Engineer: The surface our nanobody covers is a helix and the neighboring strands of a type II toxin-antitoxin system HicA family toxin from Actinomycetes.

The target: MPVPSQPAHLSKHQRSTLRQIFQHPAGHNIGWRAVLSLLAAVGSAEERHDGKVAVTIGAQTEYFEPPRHKDITTQAVVNLRRMLTQTGYRADAAKPPAGSAP

The starting nanobody: QVQLVETGGGLVQTGGSLRLSCKASGRTFYMHTMGWFRQAPGKERDFVAKIKPFKGTTTYADSVKGRFTISRDNASNMVYLLMNNLKPEDTAVYYCAASRSINLVEIGPSAYDYWGQGTQVTVSS

Structure prediction before any mutation:
């Protein structure tokens, strides 16, 4: 199955968020709202009745708890990185991701 | 859960202006696509305008382009519809709506999950 259509052009802030998600060790200052903004370009997110957020990137859907504080947990960062990697995104935010090859 | 309450409706003369307000409750307002719809008696709810979260990309029905402006203020949990150059055919109950999705592309009412009770706008000749 080919990867989904080429993702939309990312803003400077969205590229910065993508870069932070791929940092090693996993970052601890990545804001939930910044993640949602990135998802508006590279995937989707939907609020569920139970208060969790269904995050879809490519063919993968995972459920995240909105954090009590503004920043996501290290576990959430690792999960997002895995989802993004499996869809073809990479740490280099200077170029468009190779999410699909025609 | 999101609760939506519209205000600002009323009677206005042709050529006049009104600004509708929609107060949203709940801590997740910032992630919802917000929209305005209108319903004249005996008609279906018609799309008027929507505004996405984050970038704030707006979409308008052709019948209101250039006359109506949708905006949002996440600090106050407000959505606005500024209506200029009003016409009798703009007479309707106006509804504020919200989608659970952050990147809603659809304009139909079935794509929206939360609805206000509506505010009447009447445009006289």
């Amino acid at each position: 199955m080919p990867v989904p259509s080429q993702p939309a052009h990312l803003s400077k802030h969205q590229r910065s968020t993508l870069r932070q998600i791929f940092q090693h060790p996993a970052g601890h200052n990545i804001g939930w709202r910044a993640v949602l903004s990135l998802l508006a370009a590279v995937g989707s997110a939907e609020e569920r009745h139970d208060g969790k957020v269904a995050v879809t990137i490519g063919a993968q859907t995972e459920y995240f708890e909105p954090p009590r504080h503004k920043d996501i947990t290290t576990q959430a960062v690792v999960n997002l990185r895995r989802m993004l990697t499996q869809t073809g995104y990479r740490a280099d935010a200077a170029k468009p991701p190779a999410g699909s090859a025609p | 859960q999101v609760q939506l309450v519209e205000t600002g409706g009323g009677l206005v003369q042709t050529g006049g202006s009104l600004r509708l307000s929609c107060k949203a409750s709940g801590r997740t307002f910032y992630m919802h696509t917000m929209g305005w719809f209108r319903q004249a008696p005996g008609k279906e709810r018609d799309f008027v305008a929507k505004i996405k979260p984050f970038k704030g990309t707006t979409t308008y029905a052709d019948s209101v382009k250039g006359r109506f402006t949708i905006s949002r203020d996440n600090a106050s949990n407000m959505v606005y519809l500024l209506m200029n150059n009003l016409k009798p055919e703009d007479t309707a109950v106006y509804y504020c709506a919200a989608s659970r999705s952050i990147n809603l592309v659809e304009i139909g009412p079935s794509a929206y999950d939360y609805w206000g009770q509506g505010t009447q706008v009447t445009v006289s000749s």

Numbering runs sequentially along each chain, without an antibody scheme. How do the two meet?

Analyst: Every structure and outcome here is computed by a structure prediction model, and no binding is measured. Binder Y30, M31, F54 and I102 cover the target helix, while T28, H32 and R100 gather around target E47 on a strand.

Engineer: What do the binder replacements Y30L, S101V and Y114R do together?

Analyst: Y30 hydrogen-bonds to target W32 and rests on R33 and L36. S101 grazes target A45 and E46, and Y114 grazes E47. The design comes out far behind in the prediction. It has no reliable pose, so contacts cannot explain why.

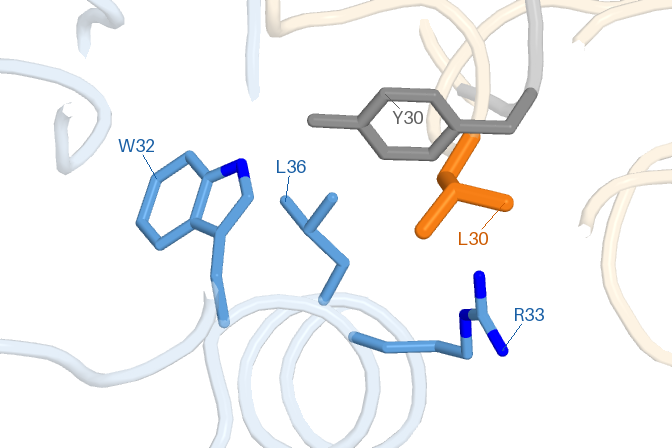
Y30L beside target W32, R33 and L36, with the old side chain gray, the new one orange and target residues blue. Dashes in these pictures mark polar contacts in a single prediction; the text follows the consensus of the predictions, so the two can differ.

Engineer: What about F54S?

Analyst: F54, in CDR2, lies against target L36 and S37. The design is predicted to bind more weakly. Its placement is uncertain, but serine is probably too small and polar to cover that patch of helix.

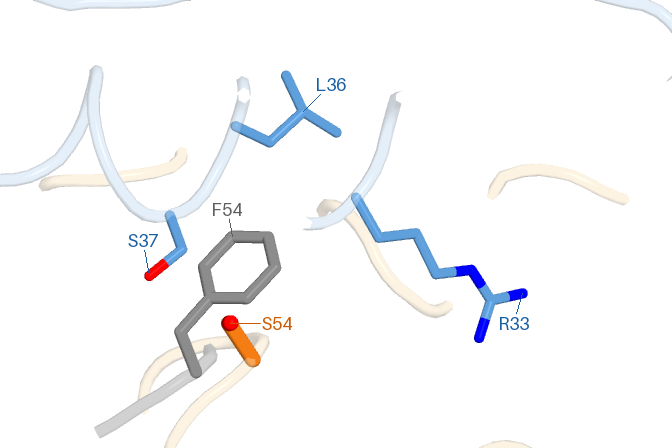
F54S near target R33, L36 and S37.

Engineer: And M31P with F54M?

Analyst: M31 touches target L36 and V53, sharing L36 with binder F54. The calculation strongly disfavors the pair, and no dependable pose emerges. Proline may distort CDR1, and methionine lacks a flat ring, but their effects cannot be separated.

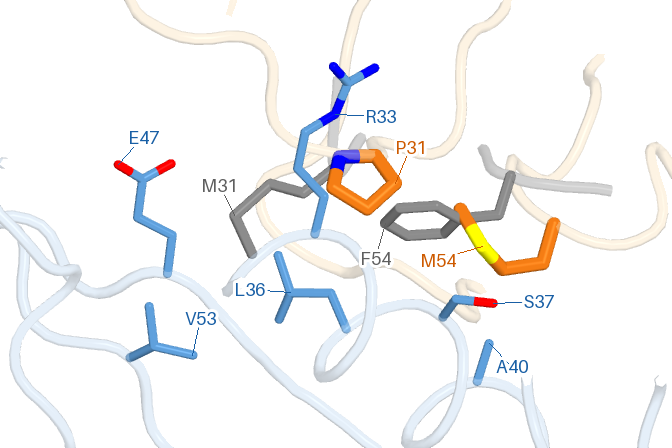
M31P and F54M with target L36, S37 and V53.

Engineer: How does T28M fare?

Analyst: T28, in CDR1, sits against target E47 and hydrogen-bonds to it. The modelled interface improves, making this design the incumbent. M28 gives up the bond but touches both E47 and P66. Binder Y30 gains packing with target W32, and M31 with A45 and E46. Longer nonpolar reach seems to outweigh the lost bond.

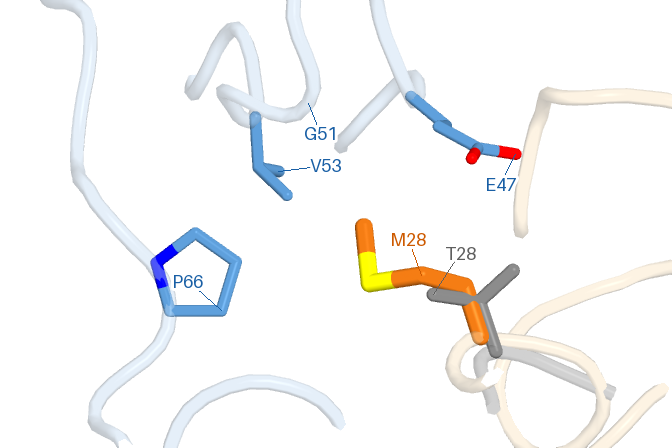
T28M among target E47, G51, V53 and P66.

Engineer: On that incumbent, what about Y30K, R100W and S101Y?

Analyst: Y30 contacts target W32, R33 and L36, and S101 skims the strand. R100, in CDR3, forms a salt bridge with target E46 and bonds to the backbone of E47. The design is far inferior by the score and has no trustworthy pose. Lysine might repel target R33, or two bulky rings might crowd the strand.

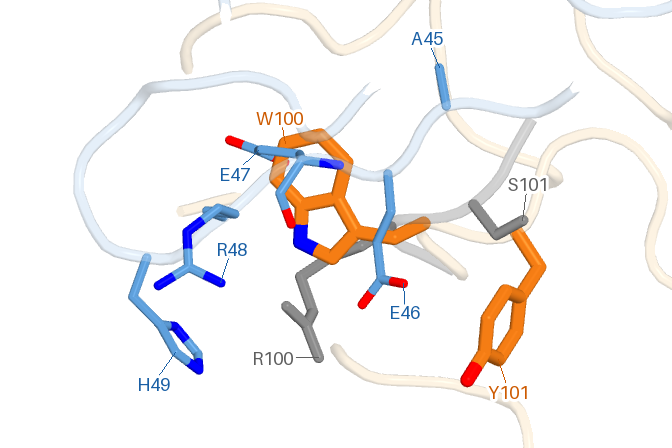
R100W and S101Y laid onto the earlier pose, along target A45 to H49.

Engineer: What happens with I102M and N103K?

Analyst: In CDR3, I102 nestles against target L39, A40, S44 and A45, pairing backbones with A45. N103 touches target S44 and bonds to the backbone of A40. This design is predicted to bind more tightly and becomes the incumbent. M102 keeps isoleucine's contacts and adds L36, while K103 stays on S44 and bonds to the backbone of G43. Binder R100 loses its E46 salt bridge but gains packing with target H49. Flexible methionine may fill the nonpolar groove better, though either replacement could be responsible.

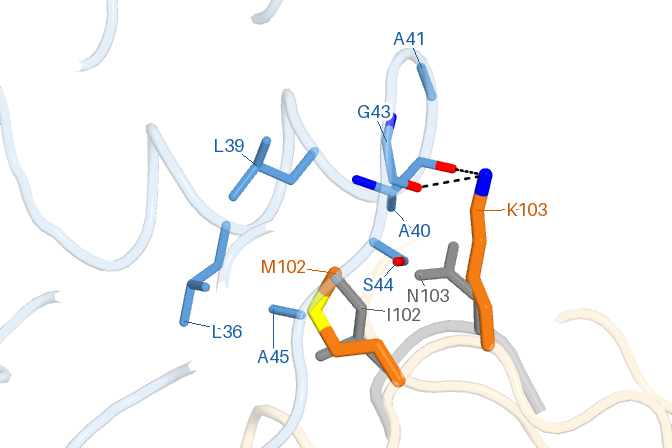
I102M and N103K with target L36, L39, A40, G43, S44 and A45.

Engineer: And Y30R with S101G?

Analyst: Y30 still holds target W32, R33 and L36, and S101 brushes A45 and E46. The modelled interface deteriorates sharply, even though binder H32 and Y114 gain contacts with target E47. R30 touches only R33, putting two positive charges together. Repulsion is plausible, and glycine may also loosen CDR3.

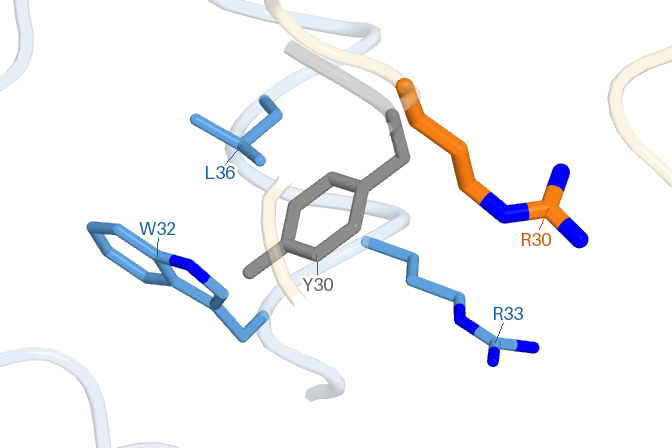
Y30R beside target W32, R33 and L36.

Engineer: What does R27K do?

Analyst: R27, in CDR1, just reaches target P66 and P67. The prediction is essentially unchanged, so the incumbent stays. K27 makes no lasting contact, suggesting that this light touch contributes little.

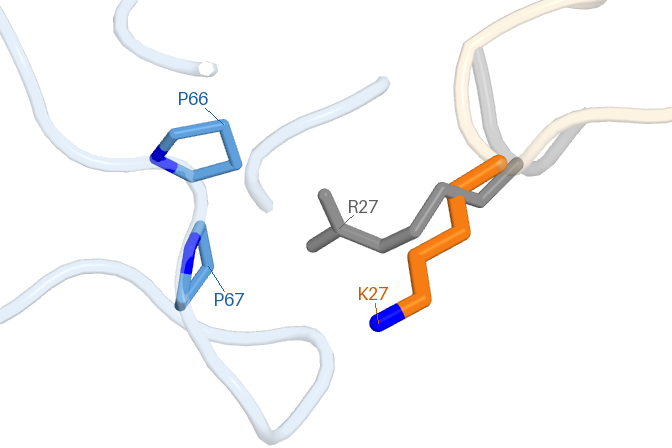
R27K near target P66 and P67.

Engineer: How about R27E, Y30L and T57S?

Analyst: R27 grazes those prolines, Y30 has its W32 bond and helix contacts, and T57 in CDR2 has no steady partner. The design comes out ahead in the prediction, and all three replacements carry forward. E27 and S57 stay off the target, L30 touches only R33, and binder Y114 gains a hydrogen bond to target E47. These contacts do not clearly explain the gain, but tyrosine at 30 appears dispensable here.

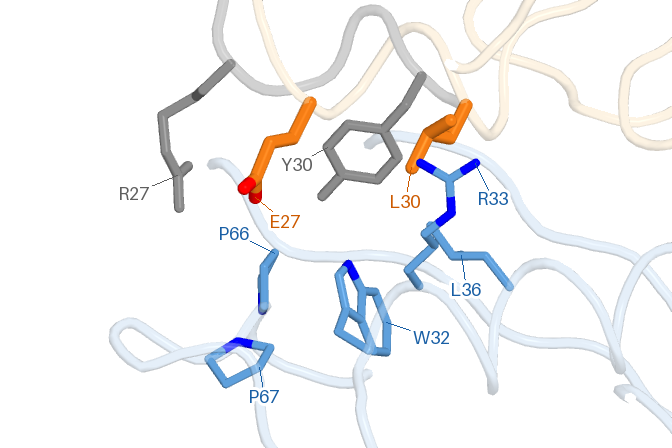
Y30L and R27E with target W32, R33, L36, P66 and P67.

Engineer: From there, what about K55G, S101V and Y114R?

Analyst: K55, in CDR2, has no stable contact, S101 skims target A45 and E46, and Y114 in CDR3 leans on E47 and bonds to it. The calculation disfavors the design. G55 remains free and V101 settles against E46, but R114 lets go of E47, which may be the cost.

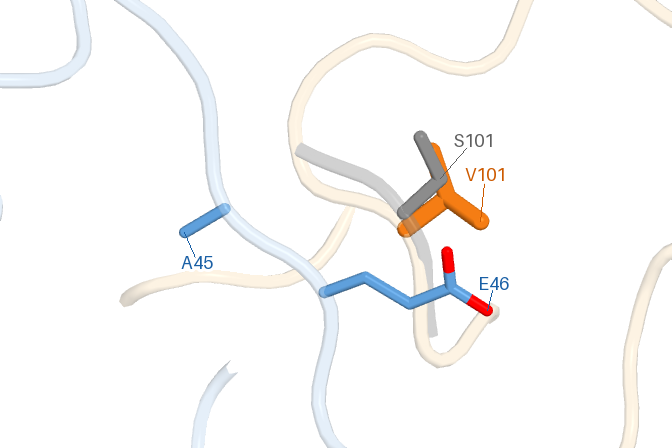
S101V beside target A45 and E46.

Engineer: And just S101V with Y114R?

Analyst: Again S101 starts lightly on the strand and Y114 on target E47. This design is also inferior to the incumbent by the score. V101 meets E46 and R114 disengages as before, so the setback does not require K55G.

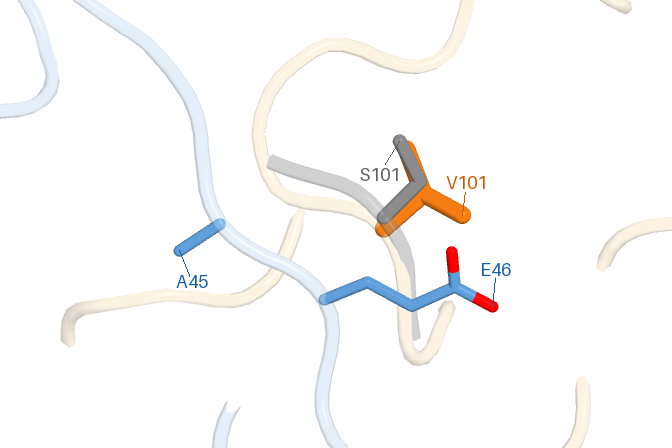
S101V with target A45 and E46.

Engineer: What about L30G, F54L and R100K?

Analyst: L30 touches target R33, and F54 covers L36, S37 and A40. R100 pairs backbones with target E47 and hydrogen-bonds to H49. The design is predicted to bind much more weakly, with no settled pose. Shrinking three contacting side chains could undermine all three loops at once.

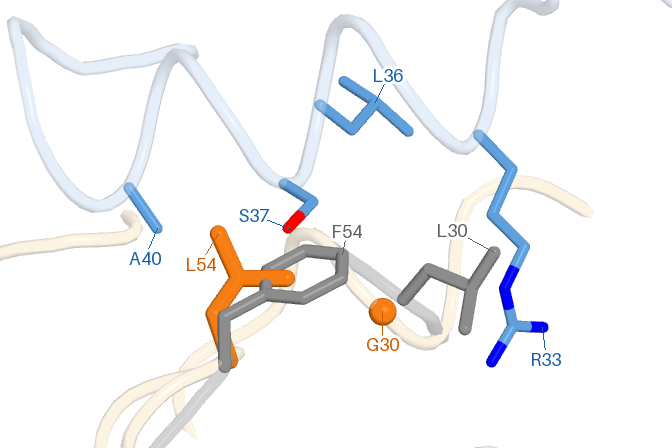
F54L and L30G laid onto the earlier pose, near target R33, L36, S37 and A40.

Engineer: What does F54L do alone?

Analyst: It replaces the ring spanning target L36, S37 and A40, and the design falls far behind in the prediction. L54 keeps S37 and A40 but misses L36, and binder K103 loses its hold on A40. New contacts from binder L30 to L36 and N74 to R33 do not compensate. Being nonpolar seems insufficient, and the ring's breadth probably matters.

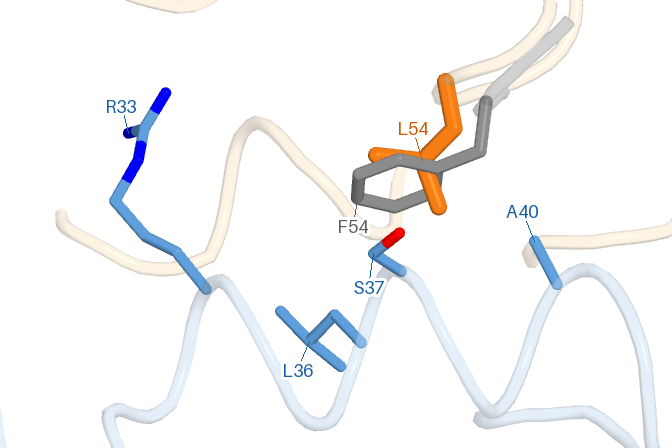
F54L against target R33, L36, S37 and A40.

Engineer: And F54L with S101G and Y114E?

Analyst: F54 covers the helix, S101 brushes the strand, and Y114 bonds to target E47. The design is heavily disfavored by the calculation and cannot be placed reliably. Losing the ring could suffice, and E114 may also repel E47.

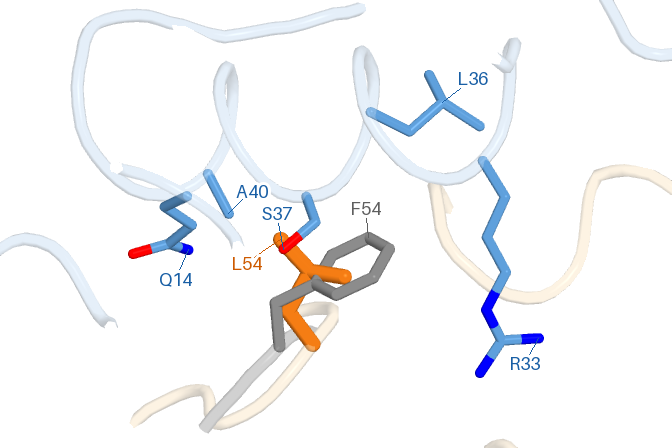
F54L laid onto the earlier pose, with target R33, L36, S37 and A40.

Engineer: How do H32S, S101V and P109A fare?

Analyst: H32, in CDR1, hydrogen-bonds to target E47, S101 grazes A45 and E46, and P109 in CDR3 has no steady contact. The design is about level by the score, and the incumbent stands. S32 loses the bond and A109 stays clear, while V101 meets E46 and binder Q1 gains a backbone hydrogen bond to E47. Either the histidine bond is minor or the changes offset each other.

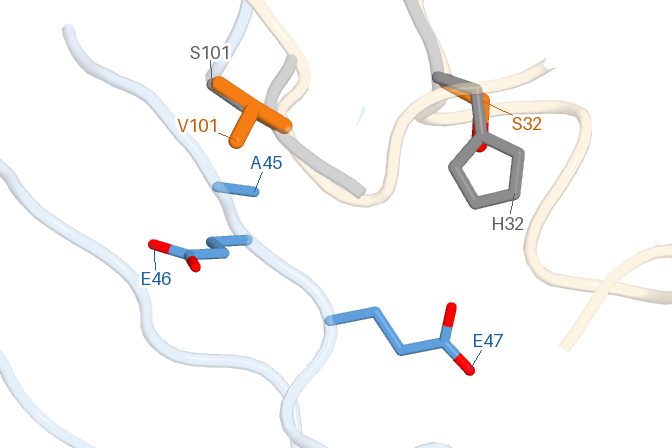
S101V and H32S near target A45, E46 and E47.

Engineer: What about K55G with Y114R?

Analyst: K55 has no regular partner, and Y114 rests on target E47 and bonds to it. Predicted binding barely changes, so neither replacement is kept. G55 stays free, while R114 now forms a salt bridge with E47. Arginine seems able to stand in for tyrosine when it reaches E47, which it is not seen to do alongside V101.

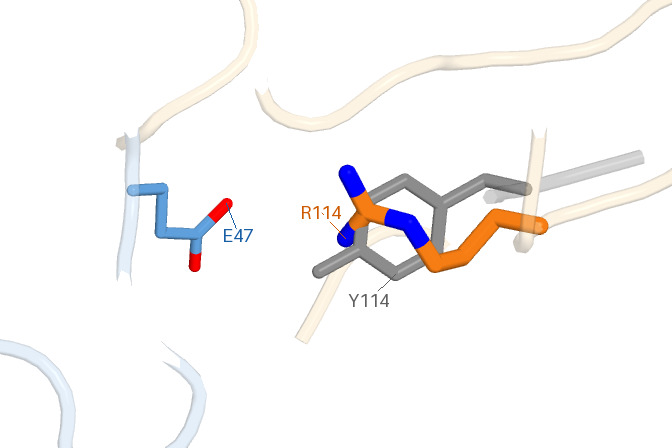
Y114R beside target E47.

Engineer: Which design is best overall?

Analyst: The incumbent carrying R27E, T28M, Y30L, T57S, I102M and N103K. It is predicted to bind much more tightly than the start, with moderate confidence in the modelled interface.

Its sequence: QVQLVETGGGLVQTGGSLRLSCKASGEMFLMHTMGWFRQAPGKERDFVAKIKPFKGSTTYADSVKGRFTISRDNASNMVYLLMNNLKPEDTAVYYCAASRSMKLVEIGPSAYDYWGQGTQVTVSS

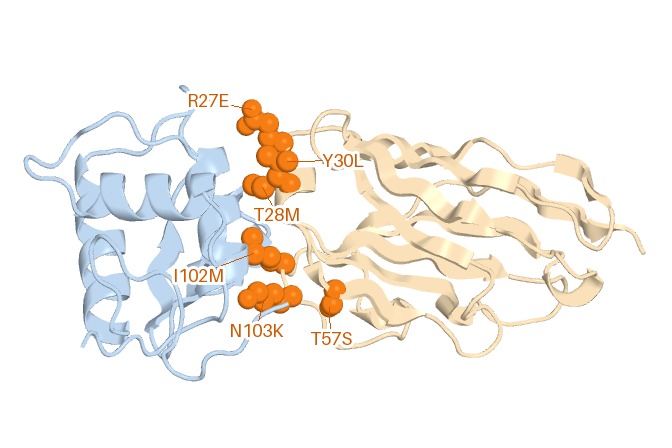
The whole complex, with the target pale blue, the binder pale orange and side chains that differ from the start as orange spheres.

Engineer: What does this target want from a binder?

Analyst: The predictions favor broad nonpolar cover around target L36 and A40, supplied by binder M31, F54 and M102. The evidence is clearest for the aromatic ring at 54, while M102 is supported only together with K103. Along the strand, they favor backbone bonds from binder 100 and 102 to target E47 and A45, methionine at 28, and a side chain at 114 that engages E47. Position 30 accepts tyrosine or leucine.

They argue against shrinking F54 or combining V101 with R114. More tentatively, since these appear only alongside other replacements, they disfavor a positive charge at 30 beside target R33, proline at 31, replacing R100, glycine at 101 and a negative charge at 114.